# Fitting a minibinder to a nucleotidyl transferase domain

The surface this binder covers combines a helix bearing exposed hydrophobic side chains, a neighbouring β-strand and the loop that follows that strand. It belongs to a polymerase nucleotidyl transferase domain-containing protein from Actinomycetota. Every structure and outcome described here is a computational prediction, with no measurement behind it.

Target sequence, possibly one domain of the protein: MRRATITVPDELAHALDDFIAAQPARPSLTSVLEAALEAYLTQAPTGCTGRLAHVARARPRLVQAARDHGATRIGVFGSVAEGTDGTDSDVDLWVETSPGATLFDLAAMRAELEAVLGDRVDLVTLGGLDAAAREELIARSFVL

Starting binder: SPAFMSGFYLRMFVFDPNGEQVMEPIDVFVKSRRTAERMAREAVAEGRRRGLDARVLIIEVRR

Predicted starting complex, target first:
């Protein structure tokens, strides 16, 4: 189980309170947020790409594809992770590789990740970053 | 982008026996020349085992 904290605009908070108060079942805030997150992750919003939701749905396949090609961890960052992606944006993924991973392993990994997502992937390895840059990148990403 | 750190940028190109490029080039950033040179040698050798021509460009990057 993961714990997260979010800040919502006052208008959204009031609408959420009103919605809960109108329900005969008197659902908990937690149950409503879980249902809303599930609904969001199972459909693409009109007028945006929905690529973060697509990545989230594909998570088990992405993790397996990365492992099959020498990665120990994988995450999504950049415009998709921040919700600022356009239709032409690549999907930015980072990987942490085992010491034995080769350039051919990374090329095959990128190809399989692209096949899973149906989209172009820009693949970055954590091994090329110093500790501070690595921590900053991970902090701005969703670890899969 | 983390790619602006000091270190070495490797770009691998892969060609089939007809000289046609068989994939988009892959880019990797590493901190040491020794690692870059080892990875380049390994890529060329692996290409040969696959019947492919793998070539690696190594570029020093300073910030």
């Amino acid at each position: 189980m993961r714990r997260a904290t979010i800040t919502v605009p006052d208008e959204l908070a009031h609408a959420l309170d009103d919605f809960i108060a109108a329900q005969p079942a008197r659902p908990s805030l937690t149950s409503v947020l879980e249902a809303a997150l599930e609904a969001y992750l199972t459909q693409a919003p009109t007028g945006c790409t929905g690529r973060l939701a697509h990545v989230a749905r594909a998570r088990p396949r992405l993790v397996q594809a990365a492992r099959d090609h020498g990665a120990t961890r994988i995450g999504v960052f950049g415009s998709v992770a921040e919700g600022t992606d356009g239709t032409d944006s690549d999907v930015d993924l980072w990987v942490e590789t085992s010491p034995g991973a080769t350039l051919f392993d990374l090329a095959a990994m990128r190809a399989e990740l692209e096949a899973v997502l149906g989209d172009r992937v820009d693949l970055v390895t954590l091994g090329g970053l110093d500790a501070a840059a690595r921590e900053e990148l991970i902090a701005r990403s969703f670890v899969l | 982008s983390p790619a602006f750190m000091s270190g070495f940028y490797l770009r691998m190109f892969v060609f089939d026996p007809n000289g046609e490029q068989v994939m988009e080039p892959i880019d990797v950033f590493v901190k040491s020349r020794r690692t870059a040179e080892r990875m380049a040698r390994e890529a060329v050798a692996e290409g040969r085992r696959r019947g492919l021509d793998a070539r690696v460009l190594i570029i020093e990057v300073r910030r």

The binder has 63 residues, and every residue named here with a higher number is the target's. The target helix presents Leu103, Phe104, Leu106, Ala107 and Arg110, the strand runs through Asp122 to Thr125, and the loop includes Gly127 to Leu129. Each mutant is built on and compared with the reference, the best design so far, which is initially the starting binder.

## The face of the target helix

Q: Binder Val28, in the second strand, touches target Leu103, while Glu46, in the binder's helix, lies against Phe104. What do Val28Phe and Glu46Gln do together?

A: Predicted affinity is about unchanged, so the reference stays. Phe28 reaches Leu106 and Thr125 as well as Leu103, and Gln46 keeps Phe104 while hydrogen bonding to Thr102. Added contacts need not improve a design.

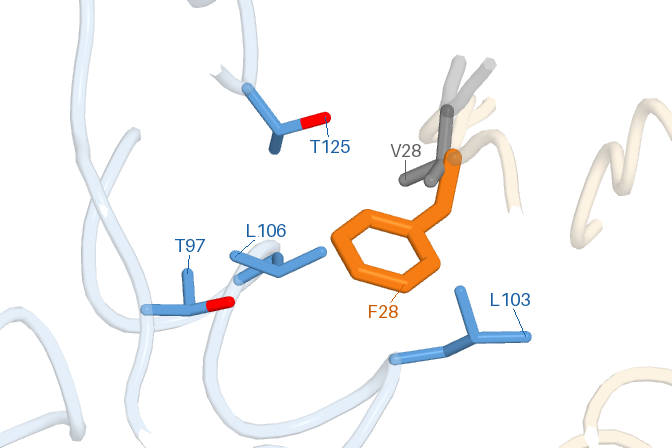
Val28Phe beside target Leu103, Leu106 and Thr125, with the old side chain gray, the new one orange and target residues blue. The close-ups each come from a single predicted structure, whose polar contacts are dashed; the text follows the consensus of the predictions, so the two can differ.

Q: Binder loop residue Met23 rests on target Ala107, and helix residue Arg41 has no lasting target contact. What follows from Met23Glu with Arg41Asp?

A: The mutant is predicted to bind worse and is dropped. Glu23 only grazes Ala107, although binder Phe4 and Leu10 gain contacts. A carboxylate may cover alanine's methyl group poorly, and aspartate may also weaken the binder's helix.

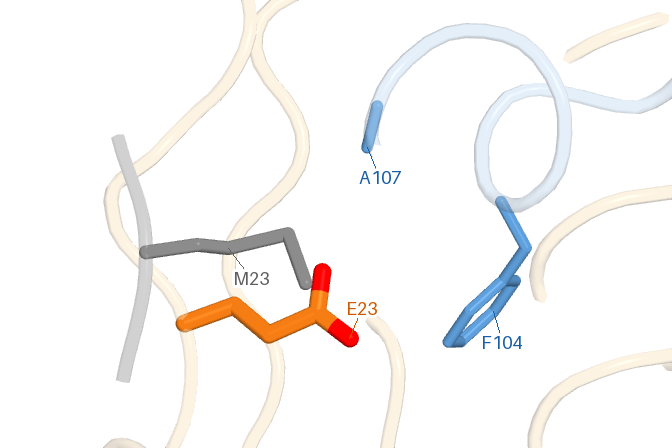
Met23Glu near target Phe104 and Ala107.

Q: Ala43 in the binder's helix and Val56 in its third strand both touch target Leu103. How does the pair Ala43Phe and Val56Met fare?

A: Predicted affinity decreases sharply, and neither is kept. Phe43 touches Leu103 and Phe104, but Met56 hardly reaches Leu103. Binder Met12 loses Phe104, Ile26 loses Leu106, and the Glu24 backbone loses its hydrogen bond to Arg110. The extra bulk probably disturbs a closely fitted region.

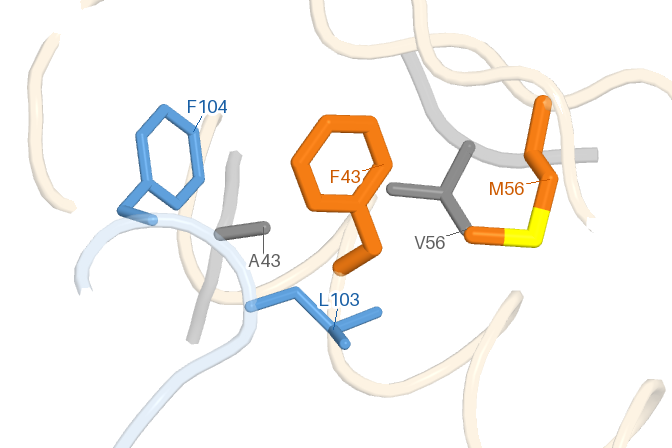
Ala43Phe and Val56Met around target Leu103 and Phe104.

Q: Ile26, in the binder's second strand, meets target Leu106, Ala107 and Arg110, while loop residue Ser32 has no consistent partner. What is expected of Ile26Phe with Ser32Asp?

A: The pair is expected to enhance affinity, and both enter the reference. Phe26 keeps the old partners and adds Leu103 and Leu123, while Asp32 just brushes Gly128. Binder Val28 loses Leu103, and Glu24 loses its backbone bond to Arg110. A ring spanning target helix and strand plausibly helps, though its effect is not isolated.

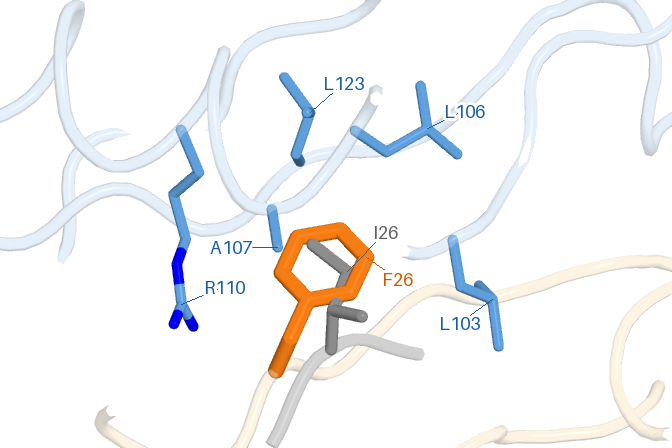
Ile26Phe among target Leu103, Leu106, Ala107, Arg110 and Leu123.

Q: Binder Val14, in the first strand, and helix residue Glu46 both contact target Phe104. What happens with Val14Leu and Glu46Lys?

A: The mutant underperforms badly in silico and is discarded. Both new residues still touch Phe104, and Lys46 forms a salt bridge with Asp105, but binder Arg50 leaves the ring. Leucine may crowd the site, or lysine may repel Arg50 a helical turn away.

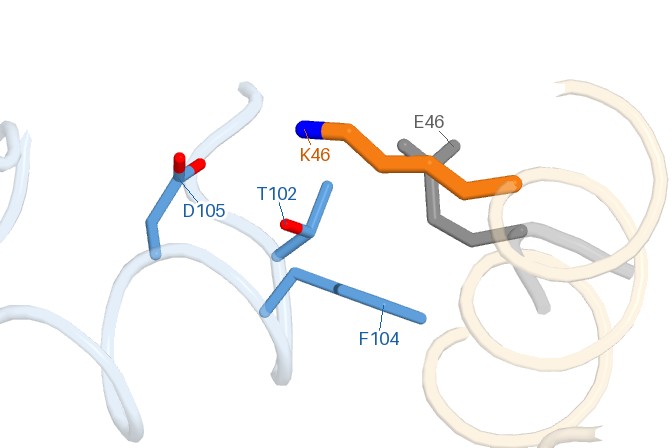
Glu46Lys near target Thr102, Phe104 and Asp105.

## The target strand and adjoining loops

Q: At the binder's N-terminus, Ser1 makes a backbone hydrogen bond to target Asp92, and Pro2 touches Val124. What do Ser1Asn and Pro2Ala change?

A: Predicted binding stays much the same, as does the reference. Asn1 only skims Phe77 and Asp92, and Ala2 skims Phe77 and Val124. The original terminal contacts therefore seem to contribute little.

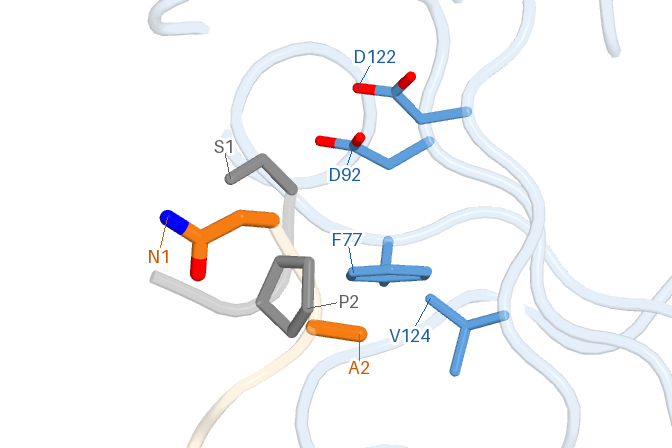
Ser1Asn and Pro2Ala near target Phe77, Asp92, Asp122 and Val124.

Q: Binder strand residue Asp27 grazes target Arg110 and Leu123. Loop residue Lys31 touches Leu129 and hydrogen bonds to Gly128, backbone to backbone. How do Asp27Trp and Lys31His perform?

A: Predicted affinity decreases, and both are set aside. Trp27 finds no stable partner, and His31 keeps Leu129 but loses the Gly128 bond. Binder Phe29 trades Leu129 for Val124 and a backbone bond to Leu123. The looser hold on the loop or the unpartnered tryptophan may be responsible.

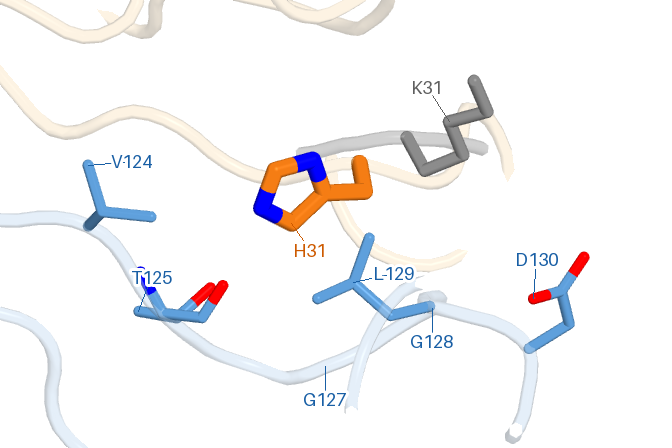
Lys31His beside target Gly127, Gly128, Leu129 and Asp130.

Q: Binder Phe26 spans the target helix and Leu123, while Lys31 holds Gly128 and Leu129. What results from Phe26His with Lys31Arg?

A: These replacements are expected to reduce affinity and are not kept. His26 hydrogen bonds to Arg110 but loses Leu103 and Leu123, and binder Pro25 loses its backbone bond to Arg110. Arg31 keeps lysine's contacts and adds a salt bridge to Asp130. The new polar interactions may not repay the cost of shedding water.

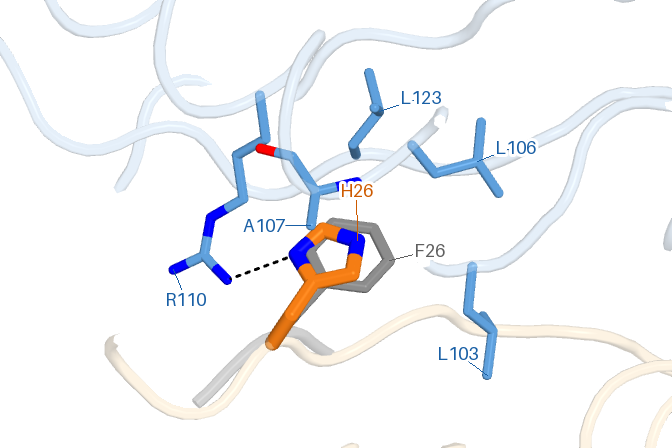
Phe26His among target Leu103, Leu106, Ala107, Arg110 and Leu123.

Q: Binder Lys31 still touches target Leu129 and bonds to the Gly128 backbone. What does Lys31Pro do alone?

A: Predicted affinity increases, and Pro31 joins the reference. It gives up the Gly128 bond and lies against Leu126 and Leu129. Elsewhere Ser1 bonds to Asp122, Phe4 gains Leu137 and Val28 gains Leu106, while some contacts lapse, including Phe26 with Leu103. Proline's restricted backbone may set the loop in a shape that seats the binder better.

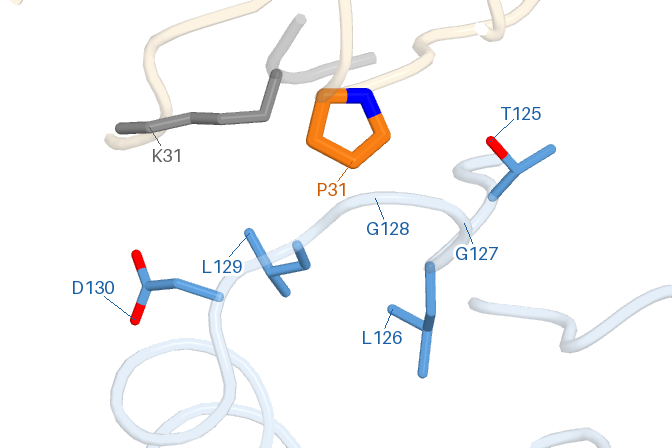
Lys31Pro beside target Leu126, Gly128 and Leu129.

## Across the target helix and strand

Q: Leu10, in the binder's first strand, contacts target Leu103, and helix residue Arg50 lies on Phe104. What is the effect of Leu10Phe with Arg50Met?

A: The mutant is predicted to bind far worse and is dropped. Both positions keep their partners and binder Ala43 gains Phe104, but Phe29 loses a backbone hydrogen bond to Thr125. These small shifts do not explain so large a loss, though crowding near Leu103 is possible.

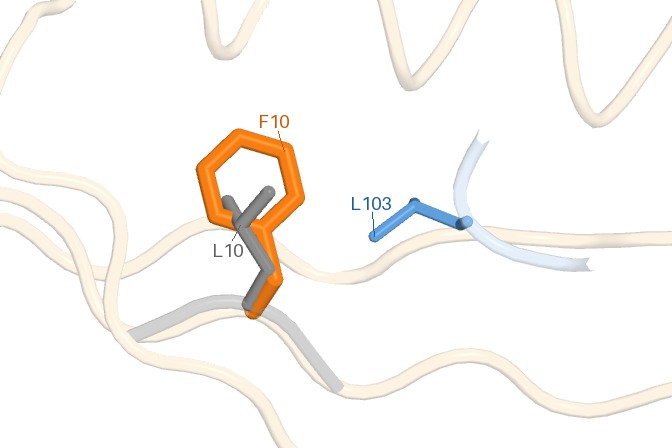
Leu10Phe next to target Leu103.

Q: Binder Phe26 now touches target Leu106, Ala107 and Arg110, and helix residue Glu42 brushes Ala101. Where do Phe26Asp and Glu42Met lead?

A: The mutant is roughly level in silico, so the reference stands. Asp26 retains Ala107 and forms a salt bridge with Arg110, while Met42 meets Gly100 and Thr102. Either gain might offset the missing ring, so position 26 apparently need not be aromatic.

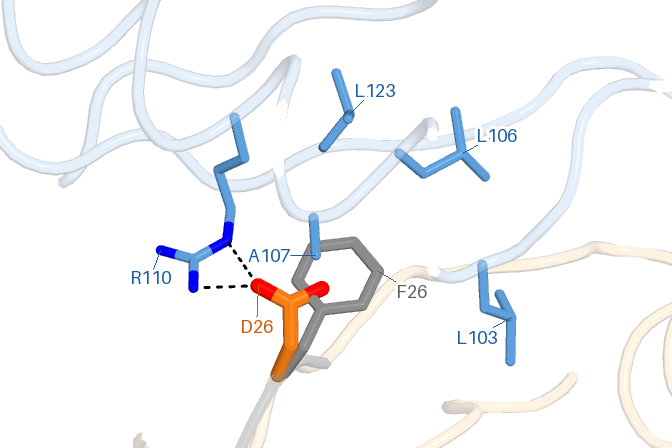
Phe26Asp near target Leu106, Ala107 and Arg110.

Q: In the binder's second strand, Phe26 lies against the target helix, while Phe29 touches Val124 and pairs its backbone with Leu123 and Thr125. What about Phe26Trp with Phe29His?

A: A large decrease in predicted affinity rules the pair out. Trp26 keeps the same partners, but His29 scarcely contacts the target strand. Binder Val28 also loses Leu123, and Asp32 loses Gly128. Disrupted strand pairing is the likely cause, though either replacement could trigger it.

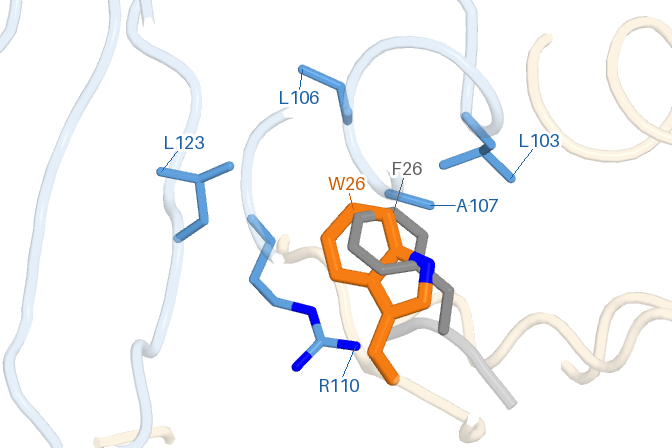
Phe26Trp near target Leu106, Ala107, Arg110 and Leu123.

Q: Binder Pro2 touches target Val124, and Ala54, in the third strand, touches Phe104. How do Pro2Tyr and Ala54Val compare?

A: Expected affinity hardly moves, and neither is adopted. Tyr2 adds Phe77, Val54 stays on Phe104, and binder Met39 gains Thr102, while Ser1 loses its bond to Asp122. Both positions seem to have room for these larger side chains.

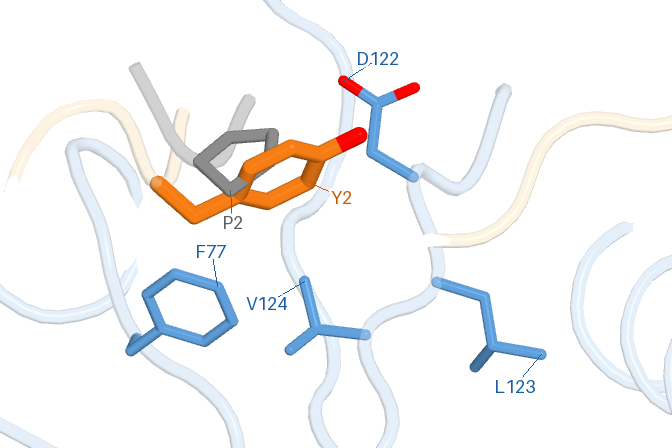
Pro2Tyr beside target Phe77 and Val124.

Q: Phe4, in the binder's N-terminal loop, contacts target Phe77 and Leu137, and Phe26 contacts Leu106, Ala107 and Arg110. What comes of Phe4Asp with Phe26Trp?

A: This mutant underperforms in silico and is left behind. Trp26 adds Leu103, whereas Asp4 has no persistent contact. A charge probably suits that hydrophobic patch poorly, although tryptophan may share the blame.

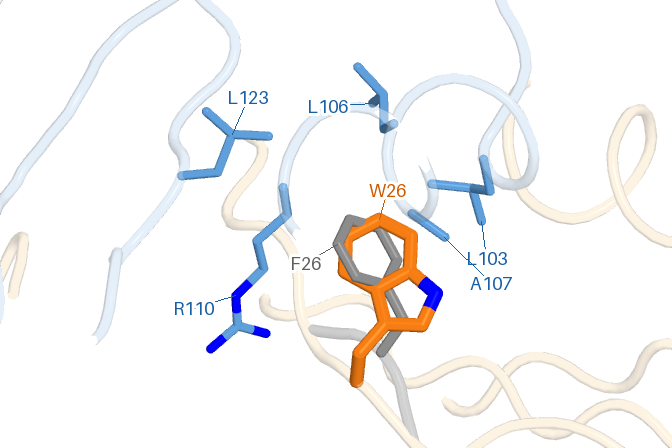
Phe26Trp among target Leu103, Leu106, Ala107 and Arg110.

Q: Binder strand residue Val28 sits against target Leu106 and Leu123. What does Val28Gln do by itself?

A: It is expected to reduce affinity greatly, so valine stays. Gln28 touches Leu103 and Leu106 and hydrogen bonds to Thr125, but neighbouring Phe29 loses both Val124 and its backbone bond to Leu123. An amide among leucines is probably costly to bury and appears to disturb the strand pairing.

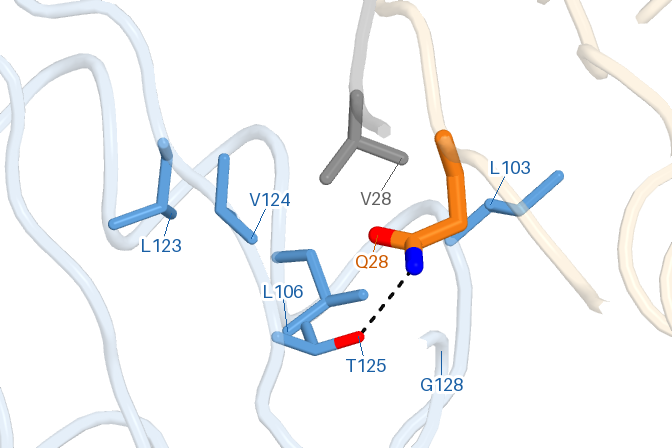
Val28Gln among target Leu103, Leu106, Leu123 and Thr125.

## The rim of the site and nearby packing

Q: Binder loop residue Phe4 rests on target Phe77 and Leu137. How does Phe4Ile fare?

A: It is predicted to bind about equally well, and the reference keeps Phe4. Ile4 holds Phe77 without Leu137, and binder Pro2 loses Val124. An aliphatic side chain seems sufficient here.

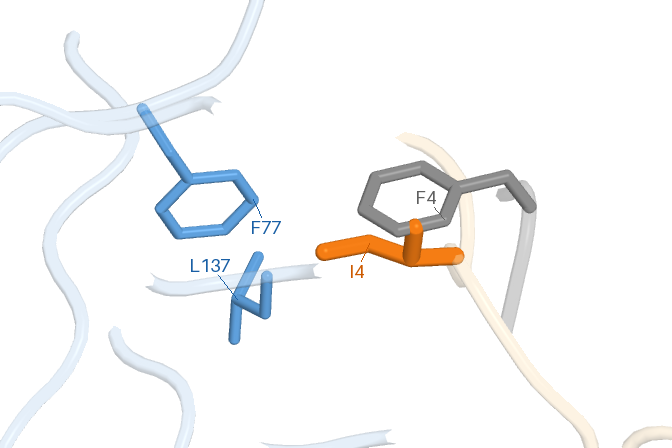
Phe4Ile near target Phe77 and Leu137.

Q: Binder Phe4 covers that same patch, and helix residue Met39 touches target Leu103. What happens with Phe4Arg and Met39Lys?

A: Predicted affinity decreases, and both are rejected. Arg4 makes no lasting contact, while Lys39 keeps Leu103 and hydrogen bonds to the Ala101 backbone. Leaving Phe77 or placing a charge beside Leu103 could each account for the loss.

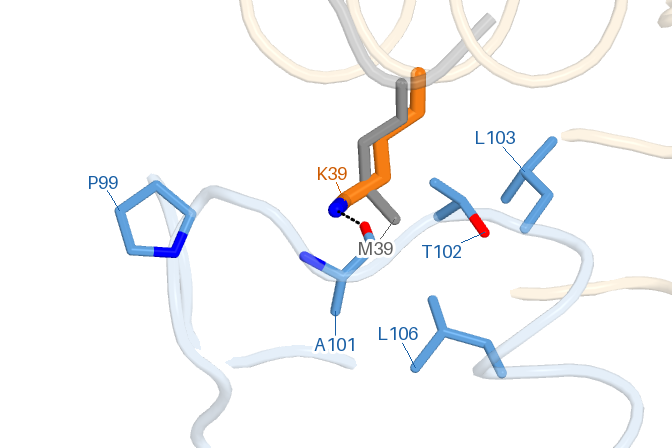
Met39Lys near target Ala101, Leu103 and Leu106.

Q: Binder Phe4 contacts target Phe77 and Leu137, and Val28 contacts Leu106 and Leu123. What is expected of Phe4Tyr with Val28Ile?

A: The pair is predicted to bind worse and is not carried forward. Ile28 keeps its partners and adds Thr125, but Tyr4 loses Phe77 and only grazes Leu137. The hydroxyl may fit the patch poorly, though isoleucine could also contribute.

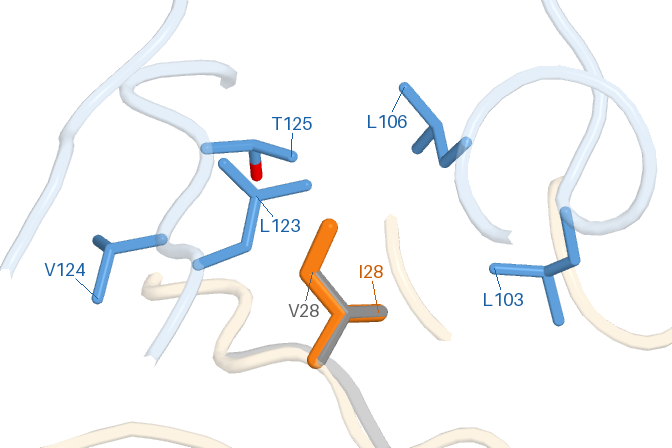
Val28Ile beside target Leu106, Leu123 and Thr125.

Q: Binder strand residue Asp27 brushes target Arg110, and helix residue Thr35 brushes Gly127. What do Asp27Glu and Thr35Glu do?

A: The mutant outperforms the reference in silico and replaces it. Glu35 settles against Gly127, Glu27 still only grazes Arg110, and Phe29 loses a hydrogen bond to Thr125 while staying paired with its backbone. The contacts explain little, though glutamate's reach and greater helix propensity may help at position 35.

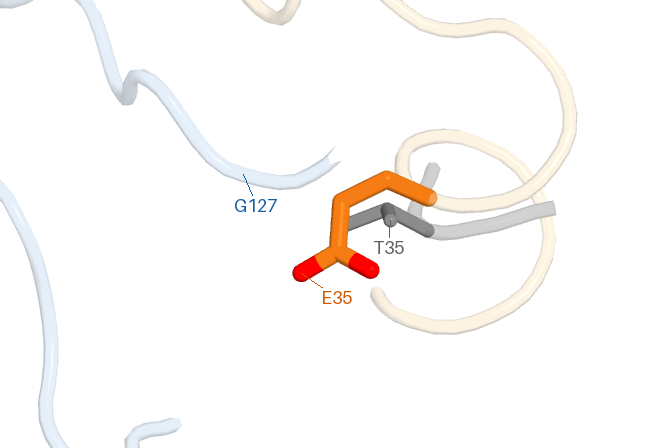
Thr35Glu next to target Gly127.

## The whole interface

The best design carries Ile26Phe, Asp27Glu, Lys31Pro, Ser32Asp and Thr35Glu. It is predicted to bind far better than the starting binder, with a confidently modelled interface.

Final binder: SPAFMSGFYLRMFVFDPNGEQVMEPFEVFVPDRREAERMAREAVAEGRRRGLDARVLIIEVRR

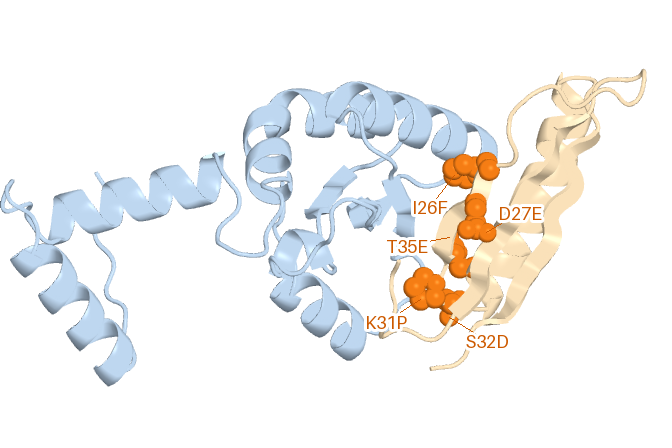
The final complex, with the target pale blue, the binder pale orange and side chains that differ from the start as orange spheres.

The predictions favor a snug, largely hydrophobic surround for target Leu103 and Phe104. Binder Leu10, Met12, Val14, Met39, Ala43, Ala54 and Val56 supply it, with Glu46 and Arg50 also against the ring. Extra bulk at positions 10, 14, 43 and 56 is best avoided, though the evidence comes from paired replacements. Position 54 tolerates valine.

They also favor backbone pairing between binder Phe29 and target Leu123 and Thr125, supported by a nonpolar residue such as valine at 28, where glutamine is strongly disfavored. Phenylalanine suits position 26, aspartate is tolerated there alongside Met42, and the mutants carrying histidine or tryptophan underperform in silico.

At the rim, the predictions favor proline at binder position 31, the only gain traced to a single replacement, and glutamates at 27 and 35 together. Position 4 does best with phenylalanine or isoleucine against target Phe77. Throughout, a new hydrogen bond or salt bridge is no assurance of better predicted binding, especially when existing packing or strand pairing gives way.